# Editing a minibinder against RNase H

Target, RNase H: MTRATVITDASFCDRTKAAGWAAWVRIDGMAEPIKRYGSFSDAVSTSSEAEKKAALNGIWIAAQYGATEILLQSDCLAVVHLIDGTTKKRAPLDQWHRWCASIGILGLDLKSRHVRGHTSKKDARSHVNRWCDKHANKARMGKA

Starting binder: MLEEILIESAKKAKSMIEFFDSPLMKVVFEFSKKASEEDKETLRKYLREFIKNGDEEALLKVIKFIEKNGGFFDFLLN

All structures and changes in binding described here were computed, not measured.

## Arg44Tyr and Ile51Leu

The first mutant changed two residues in binder helix 4. Arg44 had hydrogen-bonded to the backbone of target Gly104 and Ile105, while Ile51 lay against target Trp60, Ala63, Gln64 and Leu106. Carrying Arg44Tyr and Ile51Leu, the binder was predicted to attach far less firmly than the starting design. No reliable bound arrangement emerged, and neither edit could be blamed alone. Both were dropped.

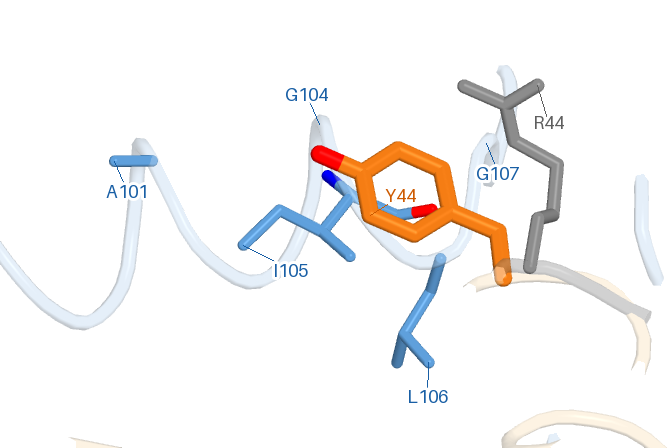
Arg44Tyr laid onto the earlier pose, with the old side chain gray, the new one orange and target residues, including Ile105 and Leu106, blue. Throughout, dashed lines are the polar contacts of just the one model drawn; the text counts only contacts that most of the models share.

## Ile17Glu and Phe29Glu

Binder Ile17, in helix 2, had touched target Lys53 and Leu56; Phe29, in helix 3, had touched target Arg98 and Ala101. With glutamate at both positions, the mutant was predicted to bind more strongly than the starting design. Glu17 formed salt bridges with target Lys53 and Arg98, and Glu29 rested on target Ile105. Placing acids near these basic residues probably helped, though the edits were not separated. This became the best design so far.

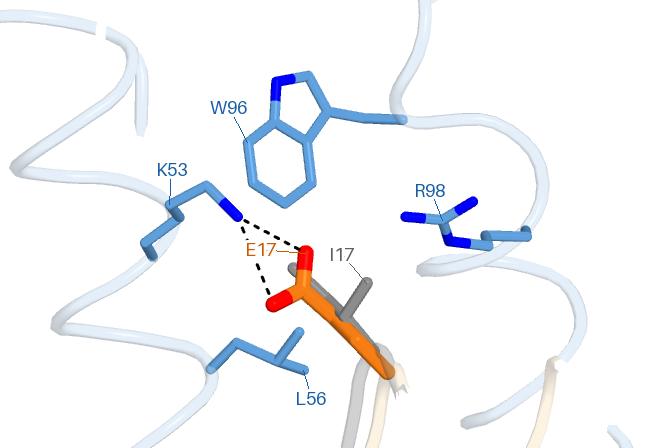
Ile17Glu beside target Lys53, Leu56, Trp96 and Arg98.

## Phe65Val

Phe65, in binder helix 5, had no lasting contact with the target. After Phe65Val, the modelled binder held on more tightly than the best design so far. Valine made no lasting contact either, and binder Arg44 lost its hydrogen bond to target Gly104, so the contacts did not explain the gain. The edit was kept.

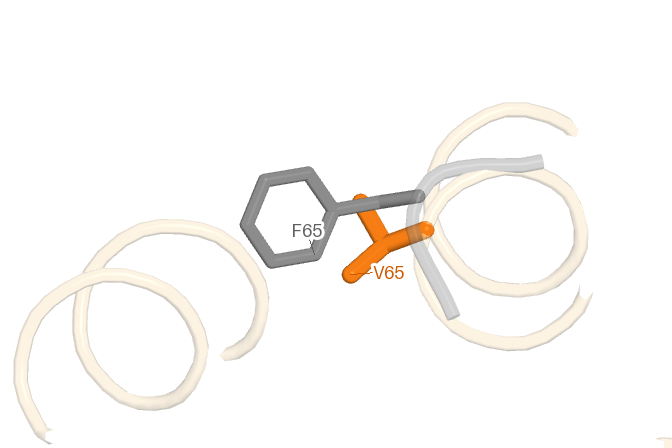
Phe65Val, with no target residue near enough to draw.

## Met16Ile and Ile51Met

Binder Met16, in helix 2, had sat against target Leu56 and Trp60, and binder Ile51 also met that tryptophan. Swapping in Met16Ile and Ile51Met gave a far weaker predicted binder, with no dependable placement on the target. Both edits preserved hydrophobic character, suggesting that side-chain shape mattered at one or both sites. Neither was kept.

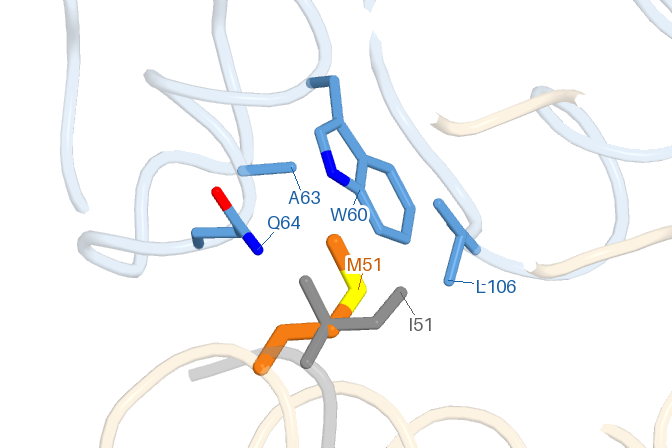
Ile51Met beside target Trp60, Ala63, Gln64 and Leu106.

## Phe19Leu

Phe19, in binder helix 2, had leaned on target Trp60. Carrying Phe19Leu, the binder was expected to attach about as firmly as the best design so far. Leucine preserved the contact, and binder Lys14 gained a backbone hydrogen bond to the same tryptophan. An aromatic ring seemed dispensable here, but Phe19 stayed.

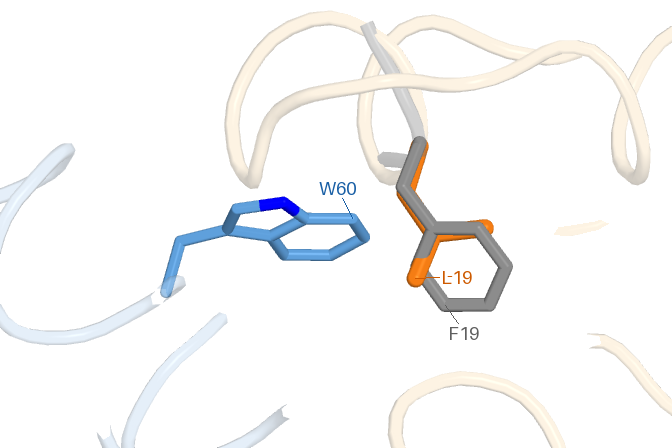
Phe19Leu beside target Trp60.

## Lys14Trp

Lys14, in a binder loop, had only grazed target Trp60. The Lys14Trp mutant was computed to bind far less strongly than the best design so far and was discarded. The new tryptophan also just brushed that target residue, leaving the loss unexplained by contacts.

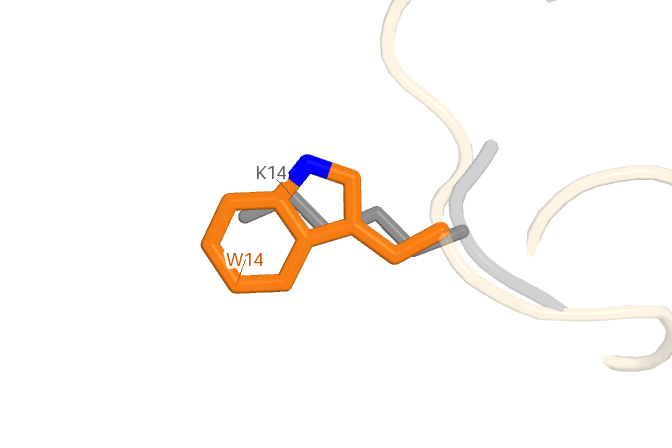
Lys14Trp, with no target residue within drawing range.

## Arg48Tyr

Arg48, in binder helix 4, had touched target Thr68 and hydrogen-bonded to the backbone of target Leu106 and Gly107. After Arg48Tyr, the predicted hold was far looser than that of the best design so far, and the binding geometry was uncertain. A rigid ring probably could not reach the target backbone as flexible arginine had. Arg48 was retained.

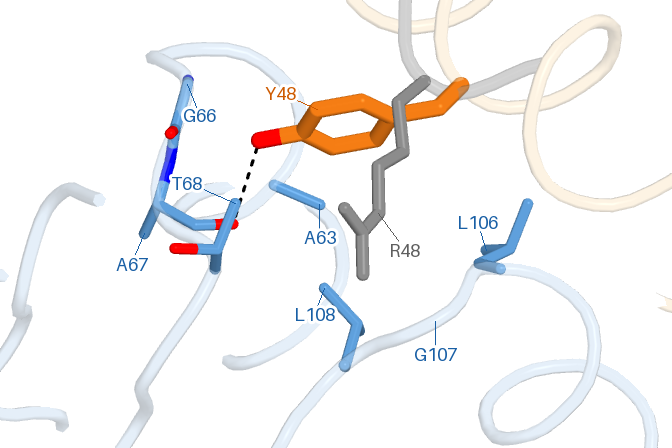
Arg48Tyr near target Thr68, Leu106, Gly107 and Leu108.

## Phe20Ser and Arg48Gln

Binder Phe20, in helix 2, had covered target Ser102, Ile105 and Leu106, near the backbone held by binder Arg48. With Phe20Ser and Arg48Gln swapped in, predicted binding ended up weaker. Ser20 hydrogen-bonded to target Ser102 but lacked the ring's packing, and Gln48 kept only the bond to target Leu106. Either loss could have outweighed the small contacts gained elsewhere. Both edits were dropped.

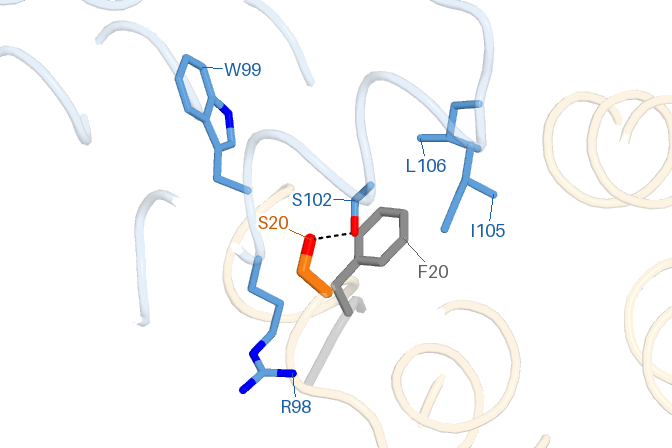
Phe20Ser near target Trp99, Ser102, Ile105 and Leu106.

## Arg44Ala

Binder Arg44 by now lay against target Leu106 and Gly107. Carrying Arg44Ala, the binder was predicted to attach more firmly, and the edit was kept. Alanine still touched target Leu106. Binder Met16 gained contact with target Ile103, while binder Arg48 traded its bond to target Gly107 for packing against Leu106. The short side chain may have let its neighbors settle closer to the target.

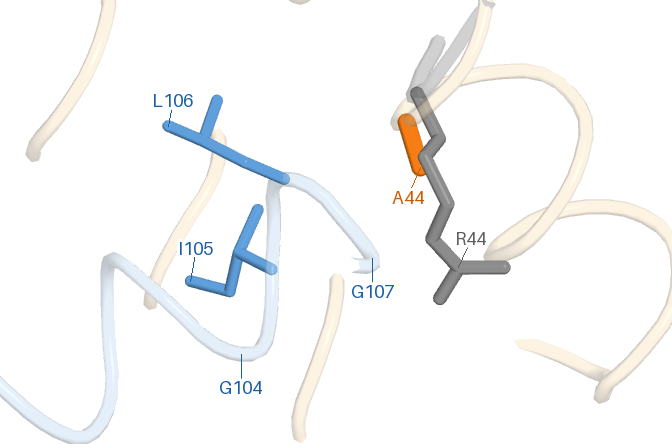
Arg44Ala beside target Gly104, Ile105, Leu106 and Gly107.

## Leu6Lys and Met25Phe

Leu6, in binder helix 1, had made no persistent target contact, and Met25, in helix 3, had scarcely reached target Ile105. The mutant with Leu6Lys and Met25Phe was computed to bind more strongly than the best design so far. Phe25 packed against target Ser102 and Ile105, while Lys6 stayed off the interface. Binder Lys14 gained a backbone hydrogen bond to target Trp60, and binder Arg48 reached target Leu108. Fuller packing by the ring was a plausible cause, though Lys6 may have contributed. Both edits were carried forward.

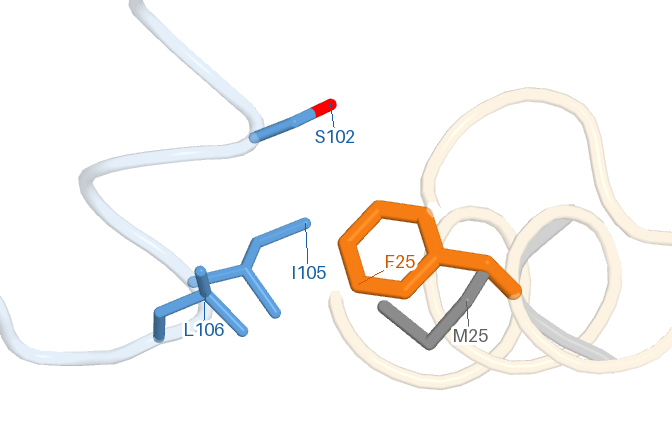
Met25Phe beside target Ser102, Ile105 and Leu106.

## Ala44Met

Binder Ala44 had touched only target Leu106. After Ala44Met, the modelled binder held on more loosely than the best design so far. Methionine added contact with target Gly107, but binder Lys14 lost its bond to target Trp60. Bulk here may have nudged the binder out of position, so alanine stayed.

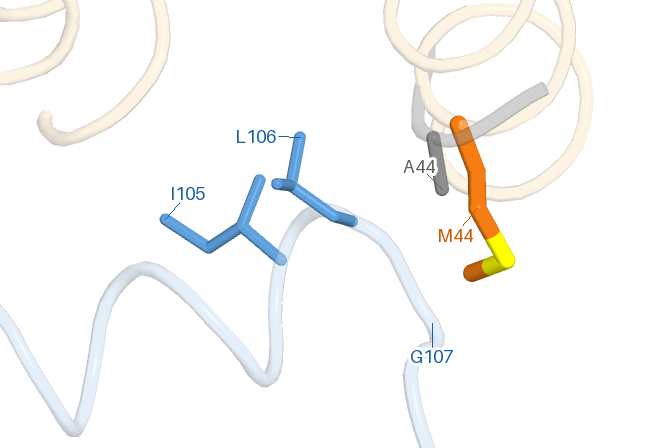
Ala44Met beside target Ile105, Leu106 and Gly107.

## Glu18Gln

Glu18, in binder helix 2, had no consistent partner on the target. Swapping in Glu18Gln left predicted binding about level with the best design so far. Glutamine merely skimmed target Ser41, suggesting that charge at this peripheral position mattered little. The edit was not adopted.

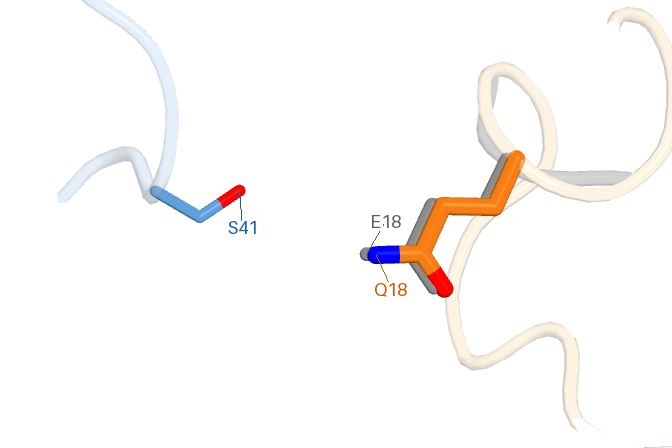
Glu18Gln near target Ser41.

## Ser15Arg and Phe25Leu

Binder loop residue Ser15 had lightly touched target Trp60, and binder Phe25 had covered target Ser102 and Ile105. Carrying Ser15Arg and Phe25Leu, the binder was expected to attach far less firmly and could not be placed reliably. Crowding in the loop, loss of the ring, or both may have been responsible. Neither edit was kept.

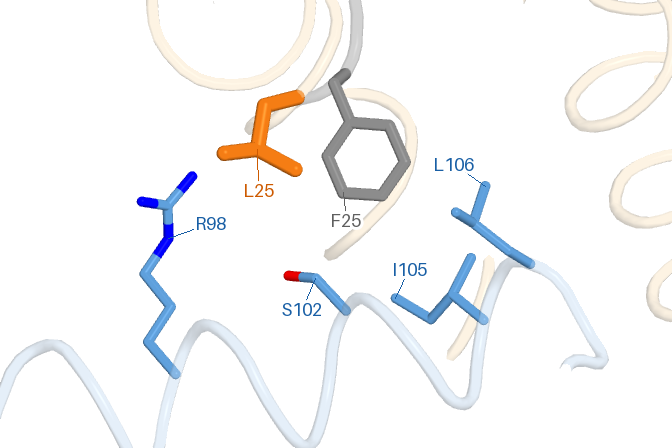
Phe25Leu laid onto the earlier pose, near target Arg98, Ser102, Ile105 and Leu106.

## Glu29Arg and Lys52Leu

Binder Glu29 by now had a salt bridge to target Arg98 and a hydrogen bond to target Ser102. Lys52, in binder helix 4, rested on target Gly66. The mutant with Glu29Arg and Lys52Leu was predicted to bind far less strongly than the best design so far and was set aside. No trustworthy complex emerged. Repulsion between Arg29 and target Arg98 was a possible cause, although the effect of Lys52Leu was not isolated.

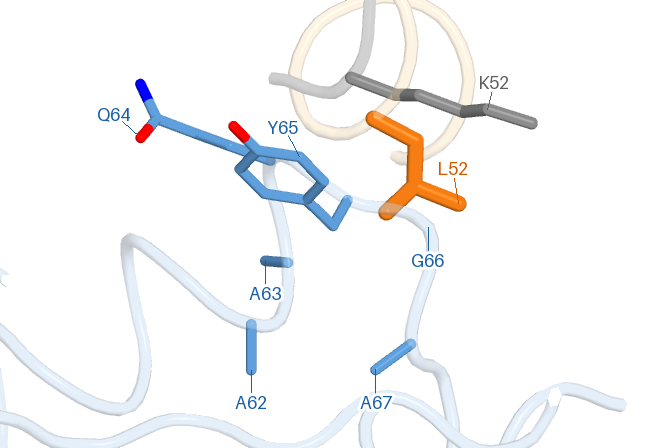
Lys52Leu laid onto the earlier pose, near target Gln64, Tyr65 and Gly66.

## Glu17Ala and Ala44Leu

Binder Glu17 had paired with target Lys53 and touched target Trp99, while binder Ala44 met target Leu106. After Glu17Ala and Ala44Leu, the computed hold was looser than that of the best design so far. Both packing contacts survived, but the salt bridge vanished. Despite new hydrogen bonds elsewhere, binder Lys14, Met16 and Arg48 also lost contacts. The missing charge and the added bulk were both plausible costs, and the edits were dropped.

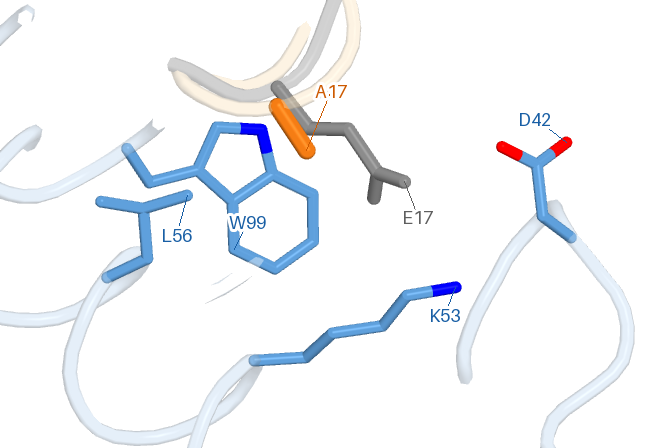
Glu17Ala near target Asp42, Lys53, Leu56 and Trp99.

## Glu17Lys and Glu29Leu

Binder Glu17 and Glu29 had formed salt bridges with target Lys53 and Arg98, respectively. Swapping in Glu17Lys and Glu29Leu produced a far weaker predicted binder. Lys17 found a new salt bridge with target Asp42, while Leu29 only grazed target Ile105. The new pairing apparently could not replace those lost, and both glutamates were retained.

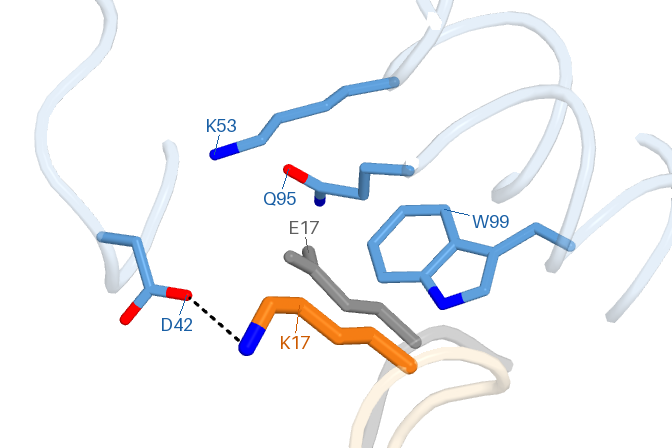
Glu17Lys near target Asp42, Lys53, Gln95 and Trp99.

## Phe25Arg

Binder Phe25 had lain across target Ser102 and Ile105. Carrying Phe25Arg, the binder was predicted to attach far less firmly, with no well-defined bound position. Arginine probably put a charge against a largely nonpolar surface, close to the like charge of target Arg98. The edit was rejected.

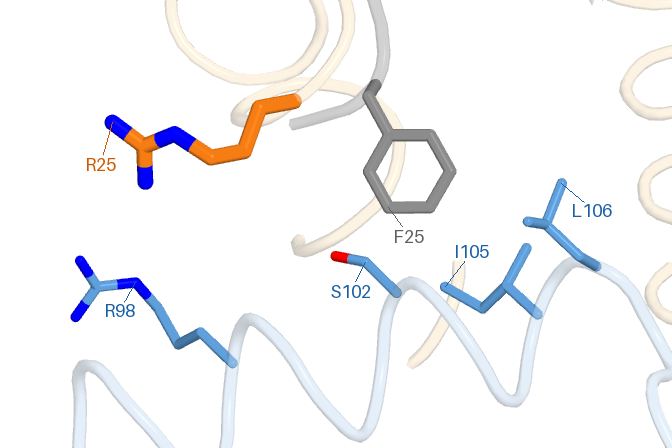
Phe25Arg near target Arg98, Ser102, Ile105 and Leu106.

## The final design and what the target favored

The best design overall came from the Leu6Lys and Met25Phe mutant, which also carried Ile17Glu, Phe29Glu, Arg44Ala and Phe65Val. It was predicted to bind far more strongly than the starting design, through a confidently modelled interface.

Final binder: MLEEIKIESAKKAKSMEEFFDSPLFKVVEEFSKKASEEDKETLAKYLREFIKNGDEEALLKVIKVIEKNGGFFDFLLN

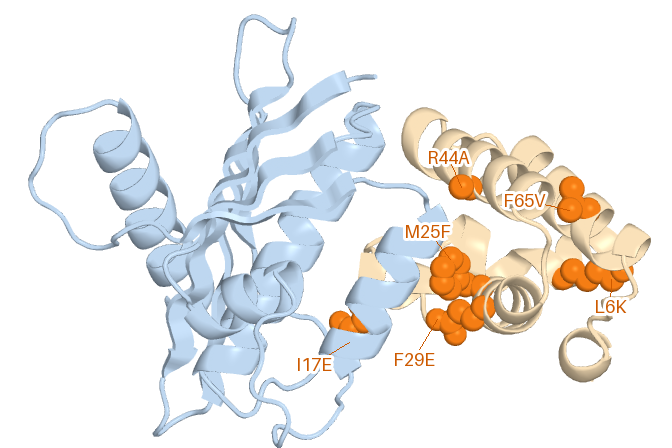
The whole final complex, with the target pale blue, the binder pale orange and side chains that differ from the start as orange spheres.

The predictions favored a hydrophobic center. Binder Met16, Phe19 and Ile51 surrounded target Trp60, with leucine tolerated at position 19. The rings of binder Phe20 and Phe25 covered the target helix around Ser102, Ile105 and Leu106, supported by binder Leu47.

Beside that center, they favored acids facing target bases: binder Glu17 against target Lys53, and binder Asp21 and Glu29 against target Arg98. Near target Leu106, they preferred a small residue at binder position 44 and an arginine at 48 that could reach the target backbone.

The predictions argued against tryptophan at binder position 14, arginine at 25, bulk at 44 and tyrosine at 48. Removing the acids at 17 and 29, shrinking the rings at 20 and 25, and reshaping Met16 or Ile51 also looked best avoided, though that evidence came only from paired edits.